# Interface mutations in a minibinder against a MIP18 family-like protein

Target, a MIP18 family-like domain-containing protein from Hyphomicrobiales: MSFPARLQIEADIRAALHAVIDPELGFNIVDLGMVYAIGVDDEGAAAIVMTTTTRFCPASGLLQDAVTKRAGAVPGVTAVTVELCYDPPWGPEMMSPEVSAQF

Starting minibinder, 92 residues: QSFKNYLILGPHQLMALLLRSGEYSLREAVRAFGSPDPDELERFARRVERNGGVDRRLRRAVRAFARRLRHFSPRVRRMQQQEARYFKDYVQ

This is the structural model for those sequences.
């Protein structure tokens, strides 16, 4: 797979993840700054690093499943792995300006 | 503005913004972001943080990326560093 194609798949994944809503704050996880990285290899396998707004969030499994489902539906994606990462810890400064203004 | 939130930007977007600032060369950006040693990026991020010619949002974003990269699994870290090295092929 060409590198431009991998970048397009990464962008398509990020767009698709706007459909994943954090149940505690009620905004999509991309605008909340909960998606720390997206990578796509030359086989189309996607790796997504995400966080939750609190450590050991009980909804983390549901969020990871939703991320896996949405990313897996993107054309060109052959596999999805999702990792949780709490370093750096999430904070309000991670939010988009539009979402941040709601608080 | 093309980017809503600088703090979650990946290496290509950050490198592009640094080049547009006029403060850094392609070689400098590729050396820092594409290095297999996360200490290289962290040192670069500290230099950027002190550079008043760079937008404050961008300075914070480069530092935030350096911190995230250090905590990624080895597989994810390599993918991010590889993306950065391909940036050179893209802009030339």
């Amino acid at each position: 797979m060409s590198f431009p194609a991998r970048l397009q798949i990464e962008a398509d994944i990020r767009a698709a993840l706007h459909a994943v809503i954090d149940p505690e704050l009620g905004f999509n996880i991309v605008d909340l700054g909960m998606v720390y990285a997206i990578g796509v290899d030359d086989e189309g396998a996607a790796a997504i690093v995400m966080t939750t707004t609190t450590r050991f969030c009980p909804a983390s499994g549901l969020l990871q499943d939703a991320v896996t489902k949405r990313a897996g539906a993107v054309p060109g994606v052959t596999a999805v792995t999702v990792e949780l990462c709490y370093d750096p810890p999430w904070g309000p400064e991670m939010m988009s300006p539009e979402v941040s203004a709601q608080f | 503005q093309s980017f809503k939130n600088y703090l979650i930007l990946g290496p290509h977007q950050l490198m592009a913004l640094l080049l547009r600032s006029g403060e850094y060369s392609l070689r400098e950006a590729v050396r820092a972001f594409g290095s297999p040693d996360p200490d290289e990026l962290e040192r670069f991020a500290r230099r950027v943080e002190r550079n008043g010619g760079v937008d404050r949002r961008l300075r914070r974003a480069v530092r935030a990326f350096a911190r995230r990269l250090r905590h990624f699994s080895p597989r994810v870290r390599r993918m991010q560093q590889q993306e950065a090295r391909y940036f050179k092929d893209y802009v030339q």

The site spanned the target's strands (Y36 to D41, A47, V49, T81, E83), its N-terminal helix (F3, R6, L7, E10) and the stretch from D87 to S96. The binder met it mainly with helices 1, 5 and 6 and the loop joining the last two. All structures and outcomes here were predicted by computation, and none was checked in the laboratory. Each mutant was made from the running best, initially the starting design, and replaced it only by scoring above it. All mutations were in the binder.

## R68F

R68, in helix 5, hydrogen-bonded to the backbone of target Y36 and lay against Y36 and P88. The phenylalanine mutant scored below the starting design. It could not be placed reliably, perhaps because a phenyl ring cannot donate that hydrogen bond.

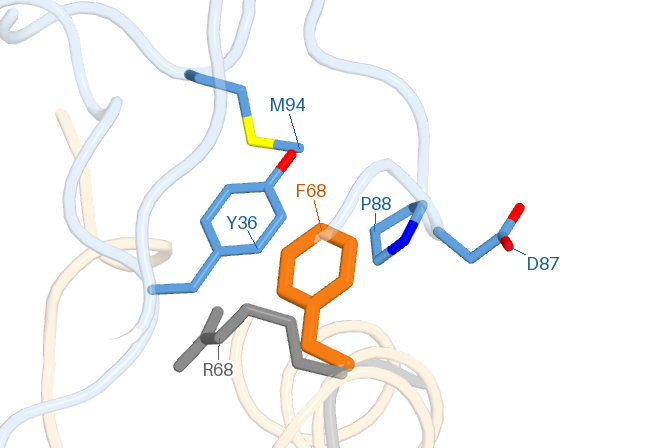
R68F on the earlier pose, with the old side chain gray, the new one orange and target Y36, D87, P88 and M94 blue. Dashes in these pictures mark polar contacts in a single prediction; the discussion ignores those that don't recur across predictions.

## R75V and Y86V

Valine replaced two helix 6 residues: R75, which hydrogen-bonded to target T81, and Y86, which rested on target F3. The pair scored below the running best and gave no dependable binding mode. Either lost contact could have contributed.

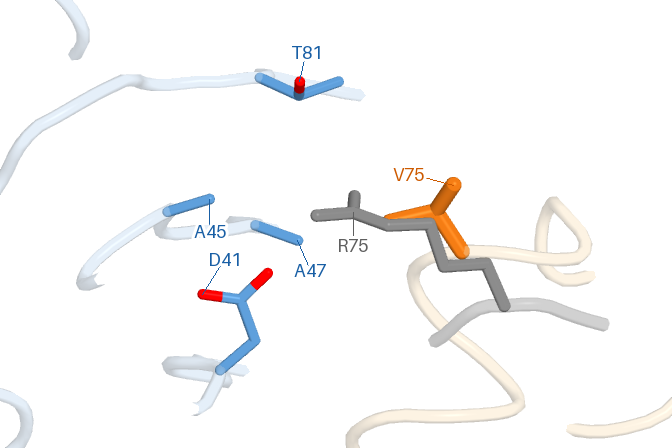
R75V with target D41, A45, A47 and T81.

## Y90M

Y90, in helix 6, lay against target F3 and L7. With methionine there, the design scored above the running best and was carried forward. M90 only grazed target L7, but binder R75 gained a salt bridge with target D41, and binder Y86 reached target P4 and L7. Binder H12 and E83 lost touch with target F3. Any benefit was probably indirect.

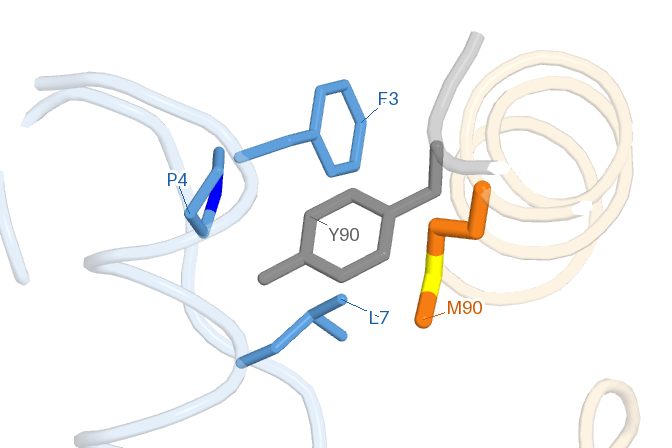
Y90M with target F3, P4 and L7.

## R75W

R75 now paired with target D41 as well as T81. Tryptophan in its place scored far below the running best. The pose became uncertain, plausibly because a rigid, neutral indole could not reproduce arginine's polar contacts.

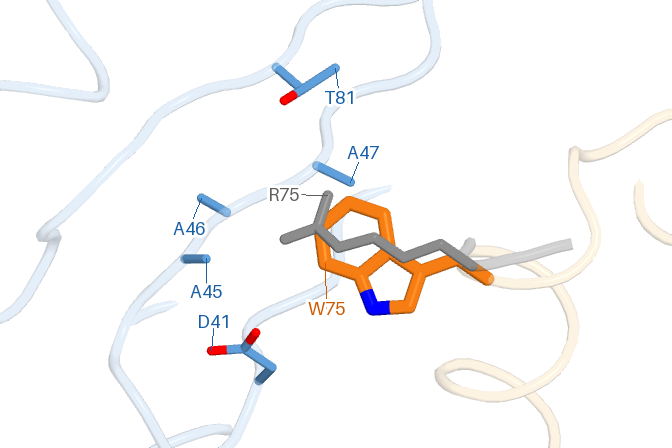
R75W with target D41, A45, A47 and T81.

## S73N

S73, in the loop before helix 6, hydrogen-bonded to target E83. The asparagine mutant scored below the running best, without a well-defined pose. Asparagine also donates hydrogen bonds, so the short hydroxyl may simply have fitted the spacing better.

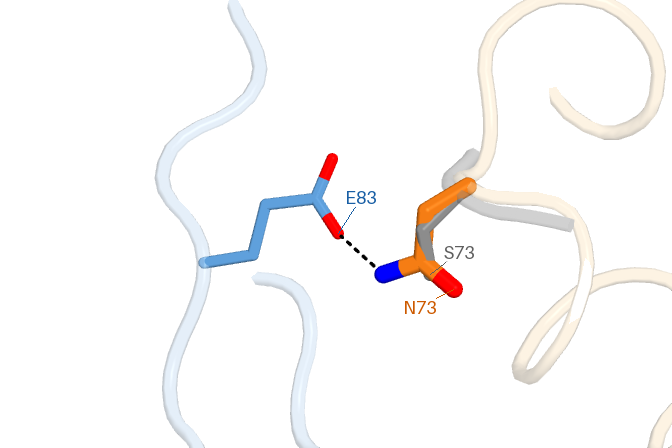
S73N with target E83.

## I8N

In helix 1, I8 contacted target G33 and Y36. Asparagine scored above the running best and was kept. N8 lay against target V30 and hydrogen-bonded to its backbone, while its own backbone bonded to target R14. Binder N5 gained contact with target S96, and binder L7 left target E93. An amide probably suited the accessible target backbone better than a hydrocarbon did.

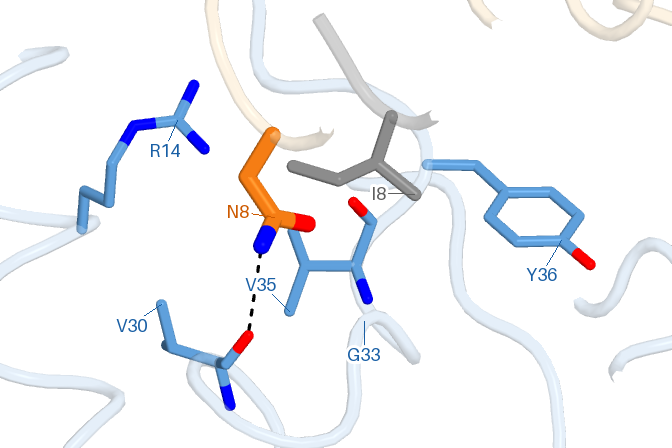
I8N with target R14, V30, G33 and Y36.

## V76Y

V76, in helix 6, sat on target V49. Changing it to tyrosine gave a mutant that scored far below the running best. No reliable complex emerged, suggesting too little room for a ring between helix and strand.

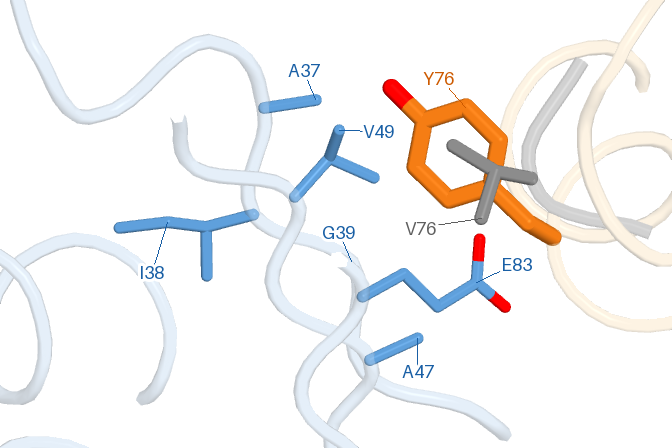
V76Y with target A37, A47, V49 and E83.

## Y86D

Y86 lay against target F3 and P4. The aspartate mutant scored above the running best and replaced it. D86 still touched F3 and formed a salt bridge with target R6, a charge pairing that likely explained the gain. Binder F87 and M90 picked up contacts with target F3, while binder Q82 lost its own with target F3 and R6.

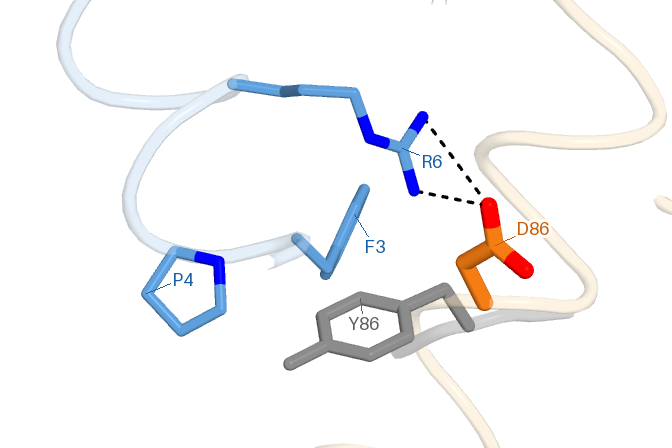
Y86D with target F3, P4 and R6.

## K4S and A64F

K4, in helix 1, brushed target D31, S96 and P97, while A64, in helix 5, had no consistent partner. Together the mutations scored above the running best, and both were retained. S4 skimmed target S96 to E98, F64 grazed target E93, and binder R67 settled against target P88. These light contacts did not clearly explain the gain, and neither mutation was tested alone.

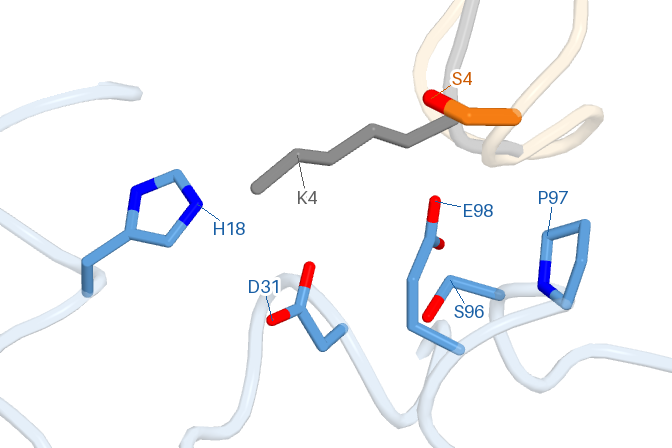
K4S with target D31, S96, P97 and E98.

## R68P

R68 still bonded to the backbone of target Y36 and touched target P88. Proline here scored far below the running best. P68 made no lasting contact, the binder shifted, and binder F72 and Q80 lost their links to target Y36 and I38, respectively. Besides removing arginine's hydrogen bond, proline probably distorted helix 5.

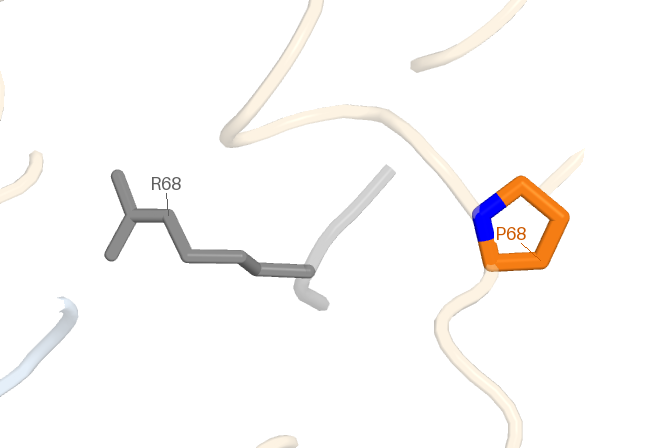
R68P, with the old binder laid onto the new pose.

## R60Q

R60, in helix 5, made only glancing contact with target E93. Glutamine scored about level with the running best and was not adopted. Q60 had no regular partner, consistent with a peripheral position.

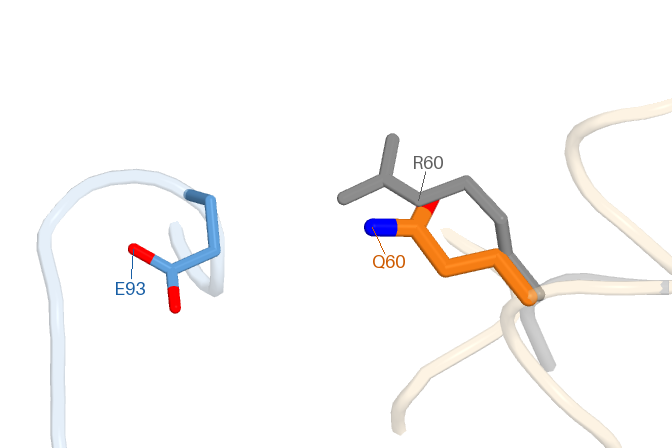
R60Q with target E93.

## L7Y and V76K

Binder L7, in helix 1, rested on target M94, and binder V76 on target V49. This double mutant scored far below the running best and could not be positioned with confidence. A long, charged lysine against V49 was a plausible cause, given the V76Y result, but L7Y may also have contributed.

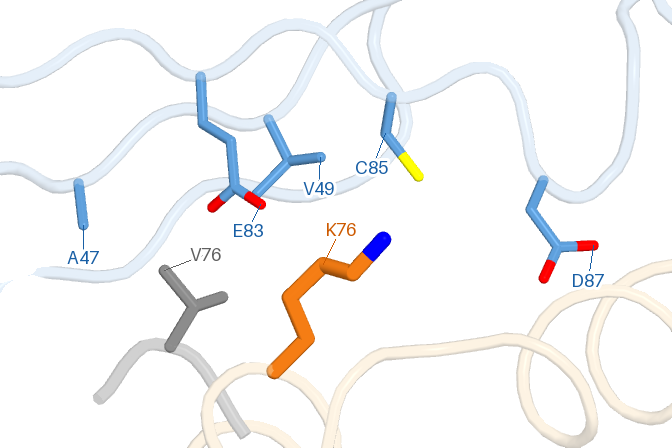
V76K with target A47, V49, E83, C85 and D87.

## Q80I and F87E

In helix 6, Q80 hydrogen-bonded to the backbone of target I38, and F87 lay on target F3. The combination scored far below the running best. I80 touched target A37 and I38 without the hydrogen bond, and E87 scarcely reached F3. Binder V76 and M79 also lost contact with target V49 and G39, respectively, so either mutation or both may have unseated the helix.

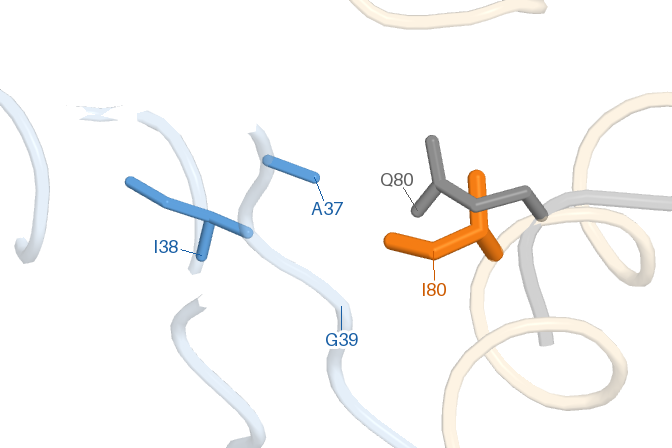
Q80I with target A37, I38 and G39.

## F64E

F64 lightly touched target E93. With glutamate substituted, the design scored below the running best. E64 only brushed target P88, and its charge may have been unwelcome near the acidic E93.

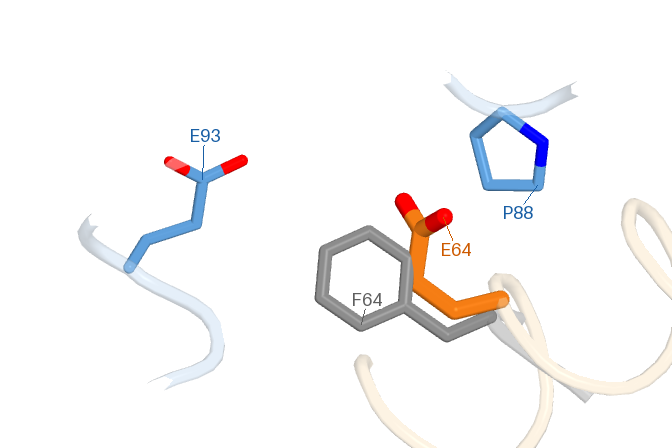
F64E with target P88 and E93.

## H71Y and R75D

H71, in helix 5, contacted target D87, and R75 hydrogen-bonded to target T81. The mutant scored far below the running best. Y71 stayed against D87, but D75 had no stable partner, and binder R67 left target P88. Losing R75 was the likelier cause, in line with R75W, although these two mutations were not separated.

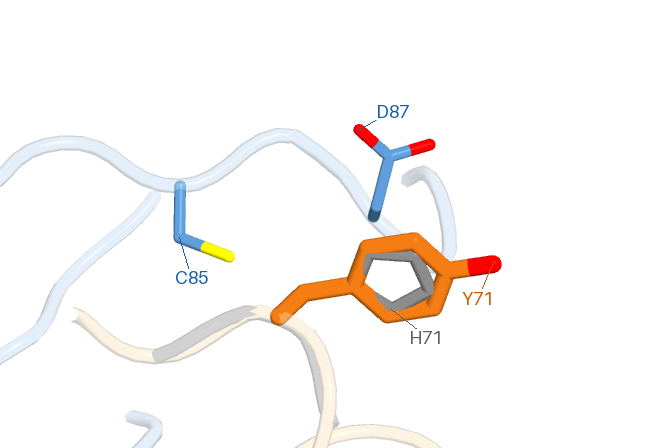
H71Y with target C85 and D87.

## S4W and M90Y

S4 lay loosely beside target S96 to E98, and M90 touched target F3. Introducing tryptophan while restoring the original tyrosine scored above the running best, and both were carried forward. W4 hydrogen-bonded to the backbone of target V30 and spread over V30, D31, M95 and S96, while Y90 covered target F3 and P4. The broad indole contact may have helped, but its share was not isolated.

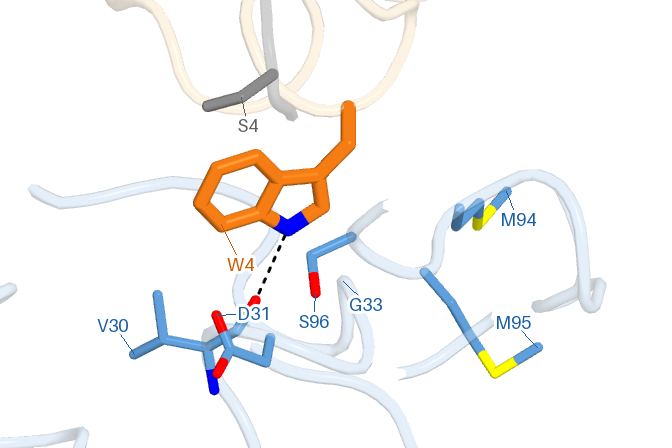
S4W, with the old binder laid onto the new pose, beside target V30, D31, M95 and S96.

## E83R

Binder E83, in helix 6, touched target F3 and sat near the like-charged target E10. The charge reversal scored below the running best. R83 formed a salt bridge with E10 and contacted target F3 and L7, but also approached target R6. That new repulsion may have outweighed the bridge.

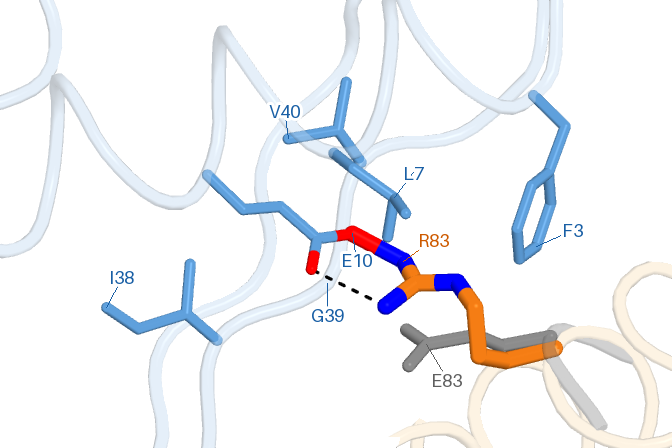
E83R with target F3, L7 and E10.

## The final design and its interface

The best design overall came from the S4W and M90Y mutant: QSFWNYLNLGPHQLMALLLRSGEYSLREAVRAFGSPDPDELERFARRVERNGGVDRRLRRAVRFFARRLRHFSPRVRRMQQQEARDFKDYVQ

It scored far above the starting design, with a confidently predicted interface. Its net mutations were K4W, I8N, A64F and Y86D. In this model, binder N8 engaged target R14, binder F64 lay against target Y36, P88 and M94, and binder R67 formed a salt bridge with target D87.

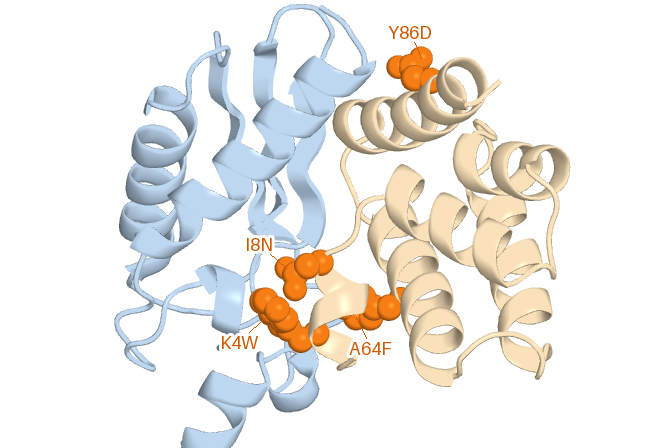
The final complex, with the target pale blue, the binder pale orange and side chains that differ from the start as orange spheres.

Along the target's strands, the predictions favored arginines at binder positions 68 and 75, hydrogen-bonding to the target's Y36 backbone and T81. They also favored a short hydroxyl at 73 for target E83 and a compact hydrophobic residue at 76 for target V49. Binder F72 and M79 covered the same strands but were never varied.

At the target's N-terminal helix, the preferred design offered an acid at 86 to target R6 and aromatic rings at 87 and 90 to target F3, although methionine at 90 had been preferred in the starting background. Elsewhere, the predictions favored asparagine at 8 and, on evidence largely from paired mutations, aromatic residues at 4 and 64.

The predictions argued against replacing R68 or R75, enlarging S73 or V76, and placing an acid at 64 or arginine at 83. They also disfavored proline at 68 within helix 5 and the joint loss of the Q80 amide and the F87 ring.